# An antibody interface on a DUF86 domain-containing protein

A lysine projects from one helix of this target, a DUF86 domain-containing protein, with hydrophobic side chains nearby. The binder is an antibody Fv that covers this patch with loops from both chains. Every structure and outcome here is computed, and none is measured.

Target: MDVLNNIVTSLDDLISAIENDGSCKEKQVGFTKSIEMAWEAYSKGKIDTKIAALPKVMYIYATQELPKEIENQDLSKVLRDLKQFKNTMKHAVEPSYK

Starting design: VH: QVQLVQSGAEVKKPGSSVKVSCKASGGSFSSFLYHWVRQAPGQGLEYLGYIYLHAGFINYNEKFKGRVTITADKSTSTAYMELSSLRSEDTAVYYCARGTDDPPANPFYYWGQGTMVTVSS VL: DVVMTQSPLSLPVTLGQPASISCRSSQSVELLKGINELYWFQQRPGQSPRRLIYKASNRDSGVPDRFSGSGSGTDFTLKISRVEAEDVGVYYCMQGAHPTSTFGQGTKLEIK

Co-folded model of the target and the binder:
Amino acid sequence: MDVLNNIVTSLDDLISAIENDGSCKEKQVGFTKSIEMAWEAYSKGKIDTKIAALPKVMYIYATQELPKEIENQDLSKVLRDLKQFKNTMKHAVEPSYK
Amino acid sequence: QVQLVQSGAEVKKPGSSVKVSCKASGGSFSSFLYHWVRQAPGQGLEYLGYIYLHAGFINYNEKFKGRVTITADKSTSTAYMELSSLRSEDTAVYYCARGTDDPPANPFYYWGQGTMVTVSS
Amino acid sequence: DVVMTQSPLSLPVTLGQPASISCRSSQSVELLKGINELYWFQQRPGQSPRRLIYKASNRDSGVPDRFSGSGSGTDFTLKISRVEAEDVGVYYCMQGAHPTSTFGQGTKLEIK
């Protein structure tokens, strides 16, 4: 599942970039694009309903709030929020998650 | 079927706090956003914020960020909104609301019955 | 914050006649191409709001087909093709495309 793997990979890359050196804008852009692609695929009927269960507020966070937080260098808040996002994704990708 | 049942009407003095509850039934509680909206008498709808318990996300309308606290208790399937430092202009009906079940959930489909909060001396 | 502006604020209508309510947003409410996070609600006196239209143009189940929504980006319209007595109430638009949802001021529909 390319769309799902792109989200998980890009999120882990972004978290790692922040934890290791804080140089993260390129990784943030990649993560945001992975979320945008997932929502576009959903609107075209191309993805699994489990991944399409991502709430709109997570999409709004990734596309609108996260870029601003990165620009403002509020990296401790960003890291906290991204780890919460990852927890949500963990539940969305599990086969038995309901 | 989804039902949102709110706590009863309250009369409060200025400077005090109120905590309104919204008990959800008919679905998985932690998988949904619970929004809070208020309406002063004769006025329009005003958004307060939401909680998404599954991810631990809470968002507040900036206008209320210092006075509003939104929480939830998964064990009782209940969302809460607490407004502190009450003033007379906080007199309003307070609503909770939730979206539909199907993803992406379209917001504000299910509404609680409203809780009248009256702030007077 | 995104400001939602409705017009008119008061809408007296003769039974059986059409009604039209405008909603404009200060910023685009389009999240994806063709997907506008614009919602319409009806509030009858003494009741909780009832959602009528989601994503600008989609009627919710149980909403009569005389209600229709249209528009994109920043400019939206709710139309009632033939007003009935049960349509009396206040109508609100709302955007859900930005972190804080915001409502229009409301349009009070009355039968004259």

Binder residues carry the label VH or VL and are numbered sequentially along each chain. Unlabelled residues, such as that lysine, K56, belong to the target. Each variant is built on the best design so far and compared with it.

## The loops around K56

When you put VL L31I + I35T into the binder, predicted affinity falls sharply. VL L31 lies against K56, Y59 and I60, and its backbone hydrogen-bonds to Y59, while VL I35 only grazes S43. Isoleucine branches nearer the backbone and may fit the leucine's site poorly, but the variant has no reliable pose, and either change could be responsible.

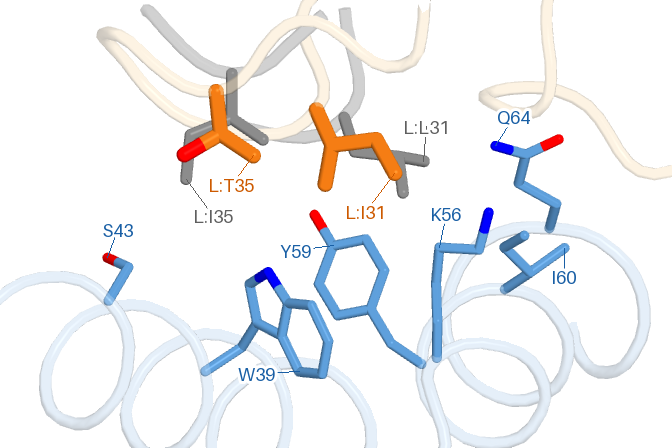
VL L31I + I35T near S43, K56, Y59 and I60, with old side chains gray, new ones orange and target residues blue. Only one of the repeated predictions is pictured each time, with dashes for its possible hydrogen bonds; the text goes by what most predictions agree on, which may be fewer bonds.

Following VH P103A + VL E37F, the binder is expected to bind far less tightly. VH P103 rests on A52, and VL E37 forms a salt bridge with K56. Phenylalanine cannot supply that charge, a plausible cause, though the new pose is uncertain and the alanine may contribute.

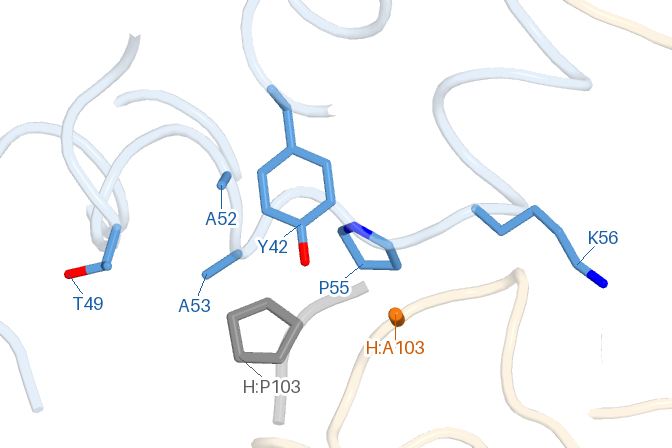
VH P103A laid onto the earlier pose, near Y42, A52 and A53.

The next variant carries VL Y39F + A97I, and the predicted outcome is a steep decline. VL Y39 only brushes K56, while VL A97 hydrogen-bonds to Q64 through its backbone. The missing hydroxyl or the added bulk could matter, but no dependable pose emerges to distinguish them.

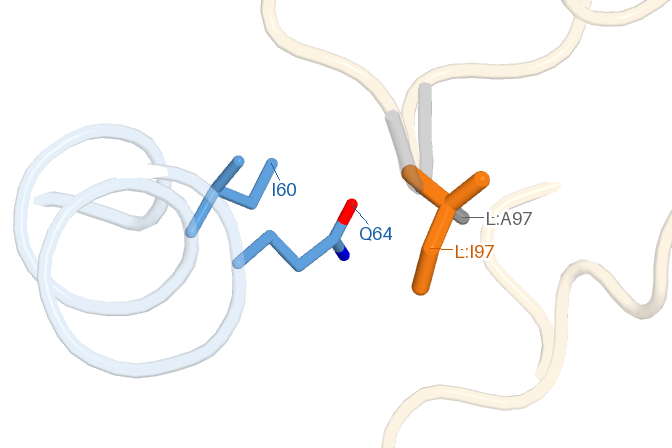
VL A97I laid onto the earlier pose, beside I60 and Q64.

With VH Y52W + VL I35L, predicted binding roughly matches the best design so far. Tryptophan keeps the tyrosine's contacts with P55, M58 and T88 and adds V57, while VL L35 reaches W39. Both changes conserve side-chain character and appear tolerated, but neither is kept.

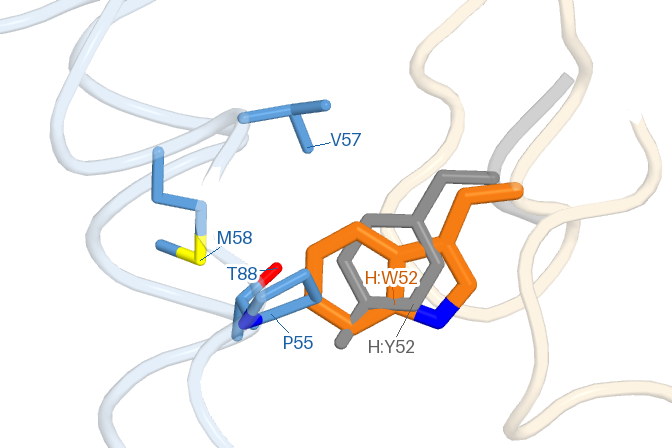
VH Y52W among P55, V57, M58 and T88.

Once VL E37P is introduced, the Fv becomes a far weaker binder in the prediction, with no trustworthy pose. This single change removes the salt-bridge partner of K56, supporting a role for the charge, although proline could also distort the loop.

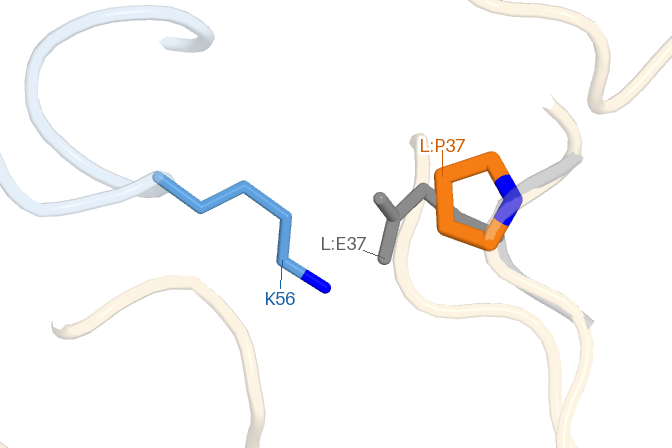
VL E37P laid onto the earlier pose, next to K56.

## The heavy-chain loops, from Y42 to T88

Put VH P103D into the binder, and predicted affinity rises. Where proline touched A52, aspartate lies against Y42 and hydrogen-bonds to it, which probably helps. Other contacts adjust too: VH Y52 trades P55 for L54, VH F57 gains F85, and VH A105 gains A53. This change is carried forward.

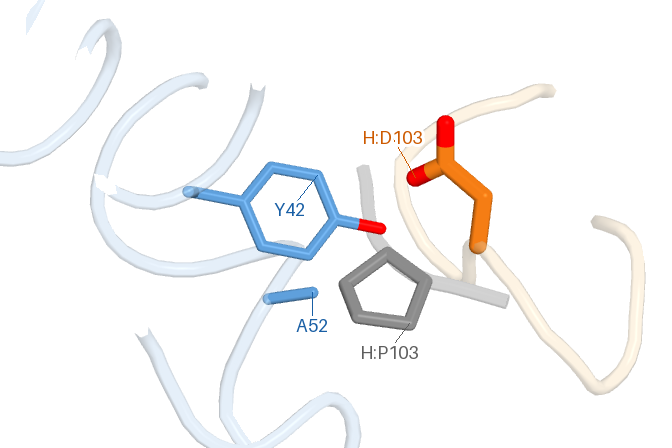
VH P103D near Y42 and A52, with the old binder laid onto the new pose.

After VH A55Q, the binder is predicted to bind less tightly. In the best design so far, the backbone of VH A55 hydrogen-bonds to T88. Glutamine touches T88 but loses that bond, suggesting that a longer side chain hinders the backbone's close approach.

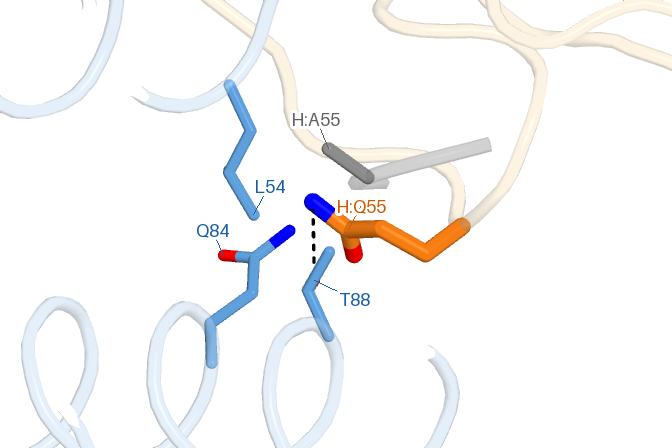
VH A55Q near target residues L54, Q84 and T88.

The change VH L33W brings a large predicted decline. Leucine sits against V57, a natural pairing of aliphatic side chains. Tryptophan may be too large for the space, though the variant cannot be placed with confidence.

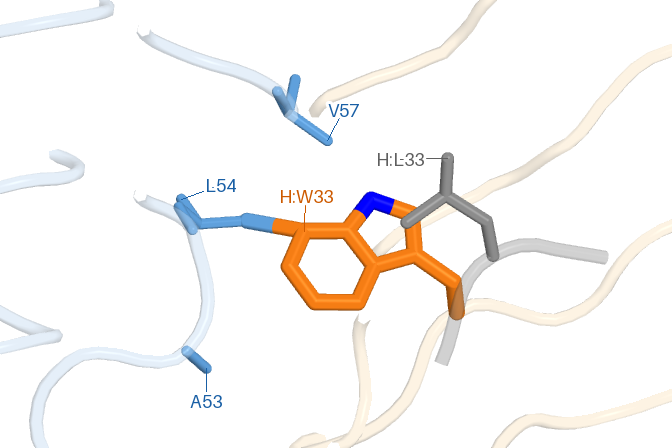
VH L33W near target residues A53, L54 and V57.

VH H54L + VL H98R is predicted to outperform the best design so far. VH H54 only skims I51 and T88, whereas leucine settles against I51 and Y97, and VH S31 gains a hydrogen bond to the K50 backbone. VL R98 lacks the histidine's hydrogen bond to Q64 in this model. Better hydrophobic packing is a reasonable explanation, but neither change is tested alone. Both are kept.

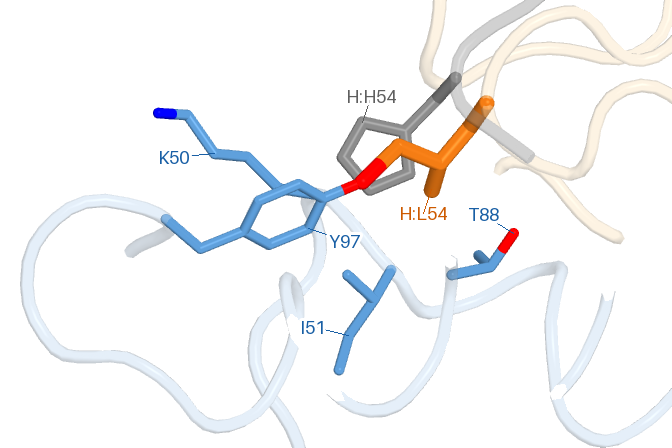
VH H54L with K50, I51, T88 and Y97.

Once VH F57L is introduced, the Fv becomes a tighter binder in the prediction, and the change is carried forward. Phenylalanine touches V57 and F85, while leucine keeps only F85. The contacts do not explain the gain.

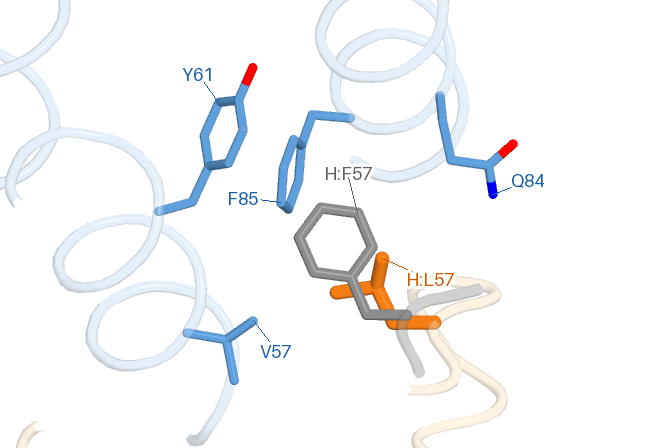
VH F57L near target residues V57, Y61, Q84 and F85.

When you put in VH A105R, computed affinity drops steeply. Alanine fits against A53 and K56, with a backbone hydrogen bond to the lysine. Arginine hardly reaches Y42 and K56, and the hydrogen bonds from VH S31 and VH Y52 disappear. A long, positive side chain probably suits this snug spot beside a lysine poorly.

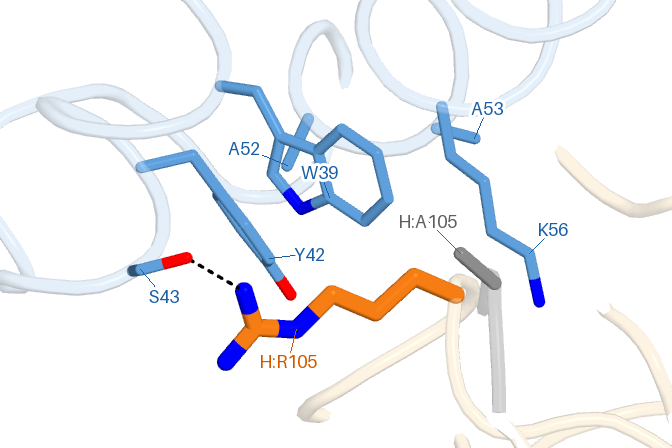
VH A105R near Y42, A53 and K56.

Following VH Y52K, the binder is expected to hold the target far less tightly. Tyrosine covers the target's A53, L54 and V57 and hydrogen-bonds to the L54 backbone. Lysine touches T88 instead, the pose shifts, and contacts with K50 and I51 are lost. Given the earlier tolerance of tryptophan, this nonpolar patch seems to favor an aromatic ring.

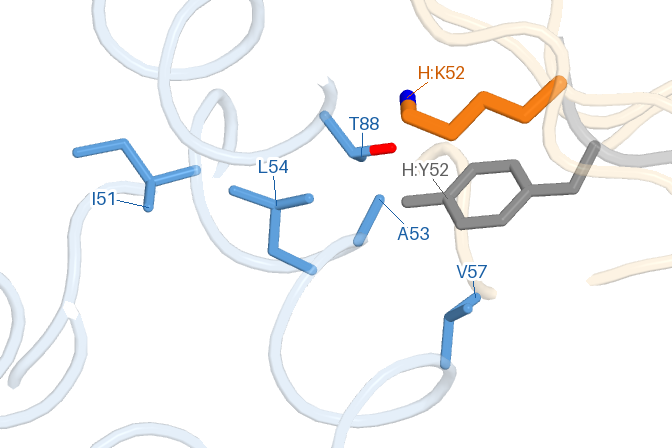
VH Y52K with target residues I51, A53, L54, V57 and T88.

## Around Q64 and the acidic residues

The binder next takes VH D102N + VL R98H, and the predicted result is a large decline. Either residue at VH 102 only grazes T49. VL R98 now lies against Q64 and hydrogen-bonds to it, and histidine keeps that bond. Elsewhere, VL I35 loses W39 and VL P99 loses E65, but new hydrogen bonds also form. The contacts give no clear explanation.

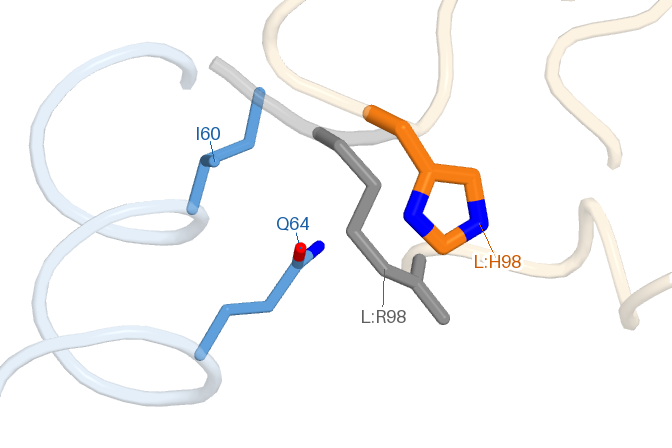
VL R98H beside I60 and Q64.

VL L32H falls far short of the best design so far in predicted binding. Leucine contacts E36, W39 and Y59. Histidine keeps these and adds hydrogen bonds to E40 and Y59, while packing at A53 and Q64 loosens elsewhere. The new bonds may not repay the cost of taking a polar ring out of water.

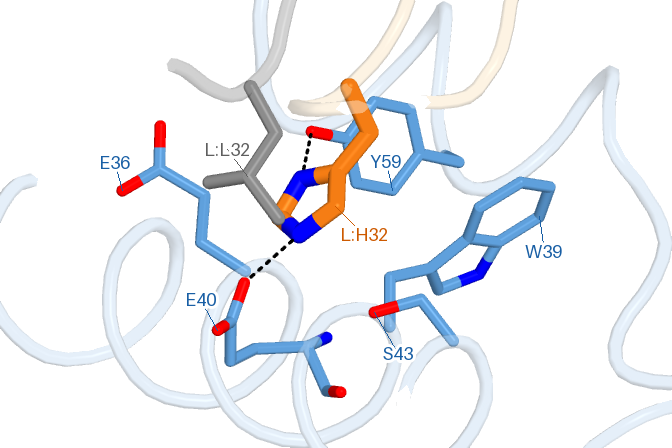
VL L32H among E36, W39, E40 and Y59.

Once VH L57R + VL R98G is introduced, the Fv is predicted to be a tighter binder. VH R57 keeps the F85 contact, adds Y61 and forms salt bridges with E65 and D81, despite the like charge of K77 nearby. Glycine gives up the hydrogen bond to Q64, while the VL A97 backbone regains one. The salt bridges are a plausible source of the gain, though the changes are not separated. Both are carried forward.

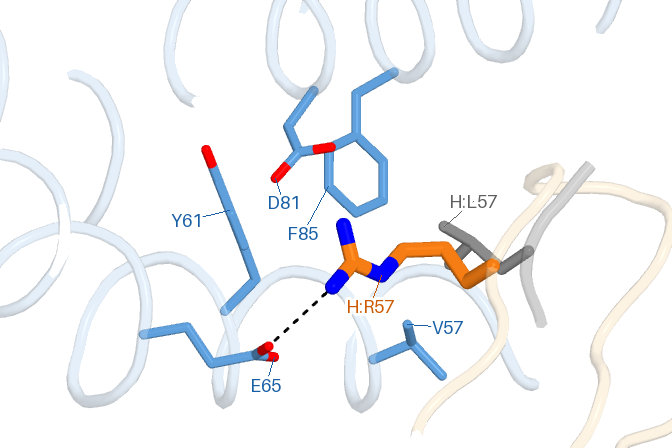
VH L57R with Y61, E65, D81 and F85.

When you put VL G98E into the binder, predicted affinity holds about level. Glutamate, like glycine, makes only glancing contact with I60 and Q64, so its side chain seems to add little. Glycine stays.

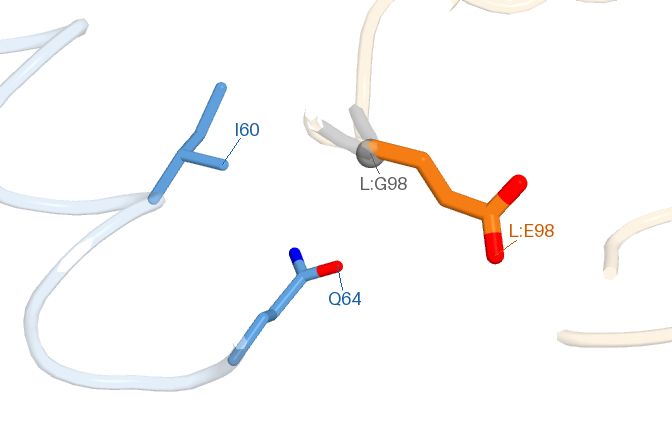
VL G98E beside I60 and Q64.

Following VL L31F + P99I, the binder is expected to bind much less tightly. Phenylalanine keeps W39 and Y59 but trades I60 for K56, and isoleucine keeps I60 but loses the proline's contact with E65. VH A105 also loses its packing and hydrogen bond with K56. The larger ring may disturb the lysine's surroundings, or losing proline may reshape its loop.

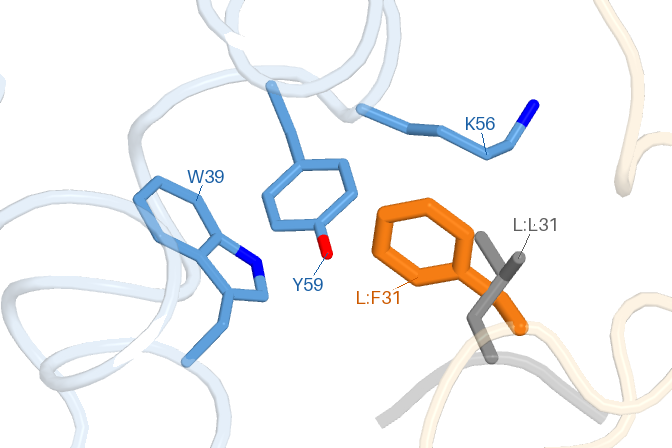
VL L31F near W39, K56 and Y59, with the old binder laid onto the new pose.

## The whole interface

The best design overall carries VH H54L + F57R + P103D and VL H98G, and its predicted binding is far better than that of the start.

Final design: VH: QVQLVQSGAEVKKPGSSVKVSCKASGGSFSSFLYHWVRQAPGQGLEYLGYIYLLAGRINYNEKFKGRVTITADKSTSTAYMELSSLRSEDTAVYYCARGTDDDPANPFYYWGQGTMVTVSS VL: DVVMTQSPLSLPVTLGQPASISCRSSQSVELLKGINELYWFQQRPGQSPRRLIYKASNRDSGVPDRFSGSGSGTDFTLKISRVEAEDVGVYYCMQGAGPTSTFGQGTKLEIK

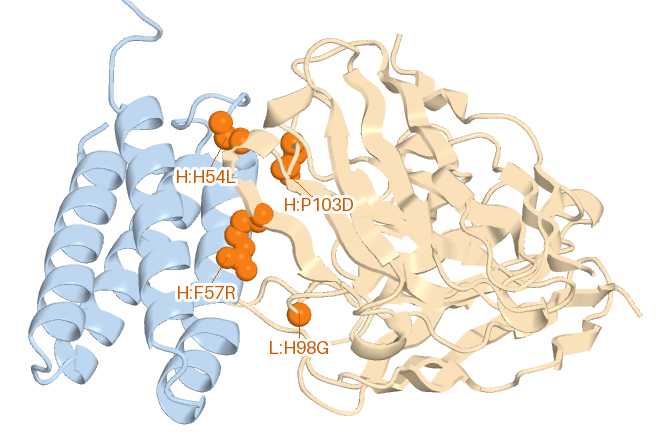
The final complex, with the target pale blue, the binder pale orange and side chains that differ from the start as orange spheres.

In this confidently modelled interface, K56 is held by both chains. The predictions favor an acidic partner for it at VL 37 and a small residue such as alanine at VH 105. Nearby, they favor aspartate at VH 103 to hydrogen-bond with Y42.

On the nonpolar surfaces, they favor leucines at VL 31 and VL 32 around W39, at VH 33 against V57 and probably at VH 54 against I51, along with an aromatic ring at VH 52. Alanine is preferred to glutamine at VH 55. Arginine appears to suit VH 57, where it can lie against aromatic rings and reach E65 and D81. With that arginine present, VL 98 accepts either glycine or glutamate.

The predictions argue against removing the acid beside K56, adding bulk at VH 33 or VH 105, and placing lysine at VH 52 or histidine at VL 32. They also caution against altering VL L31 and VL P99, though that evidence comes from paired changes. Extra hydrogen bonds alone are a poor guide here, because a side chain can gain them and still weaken predicted binding.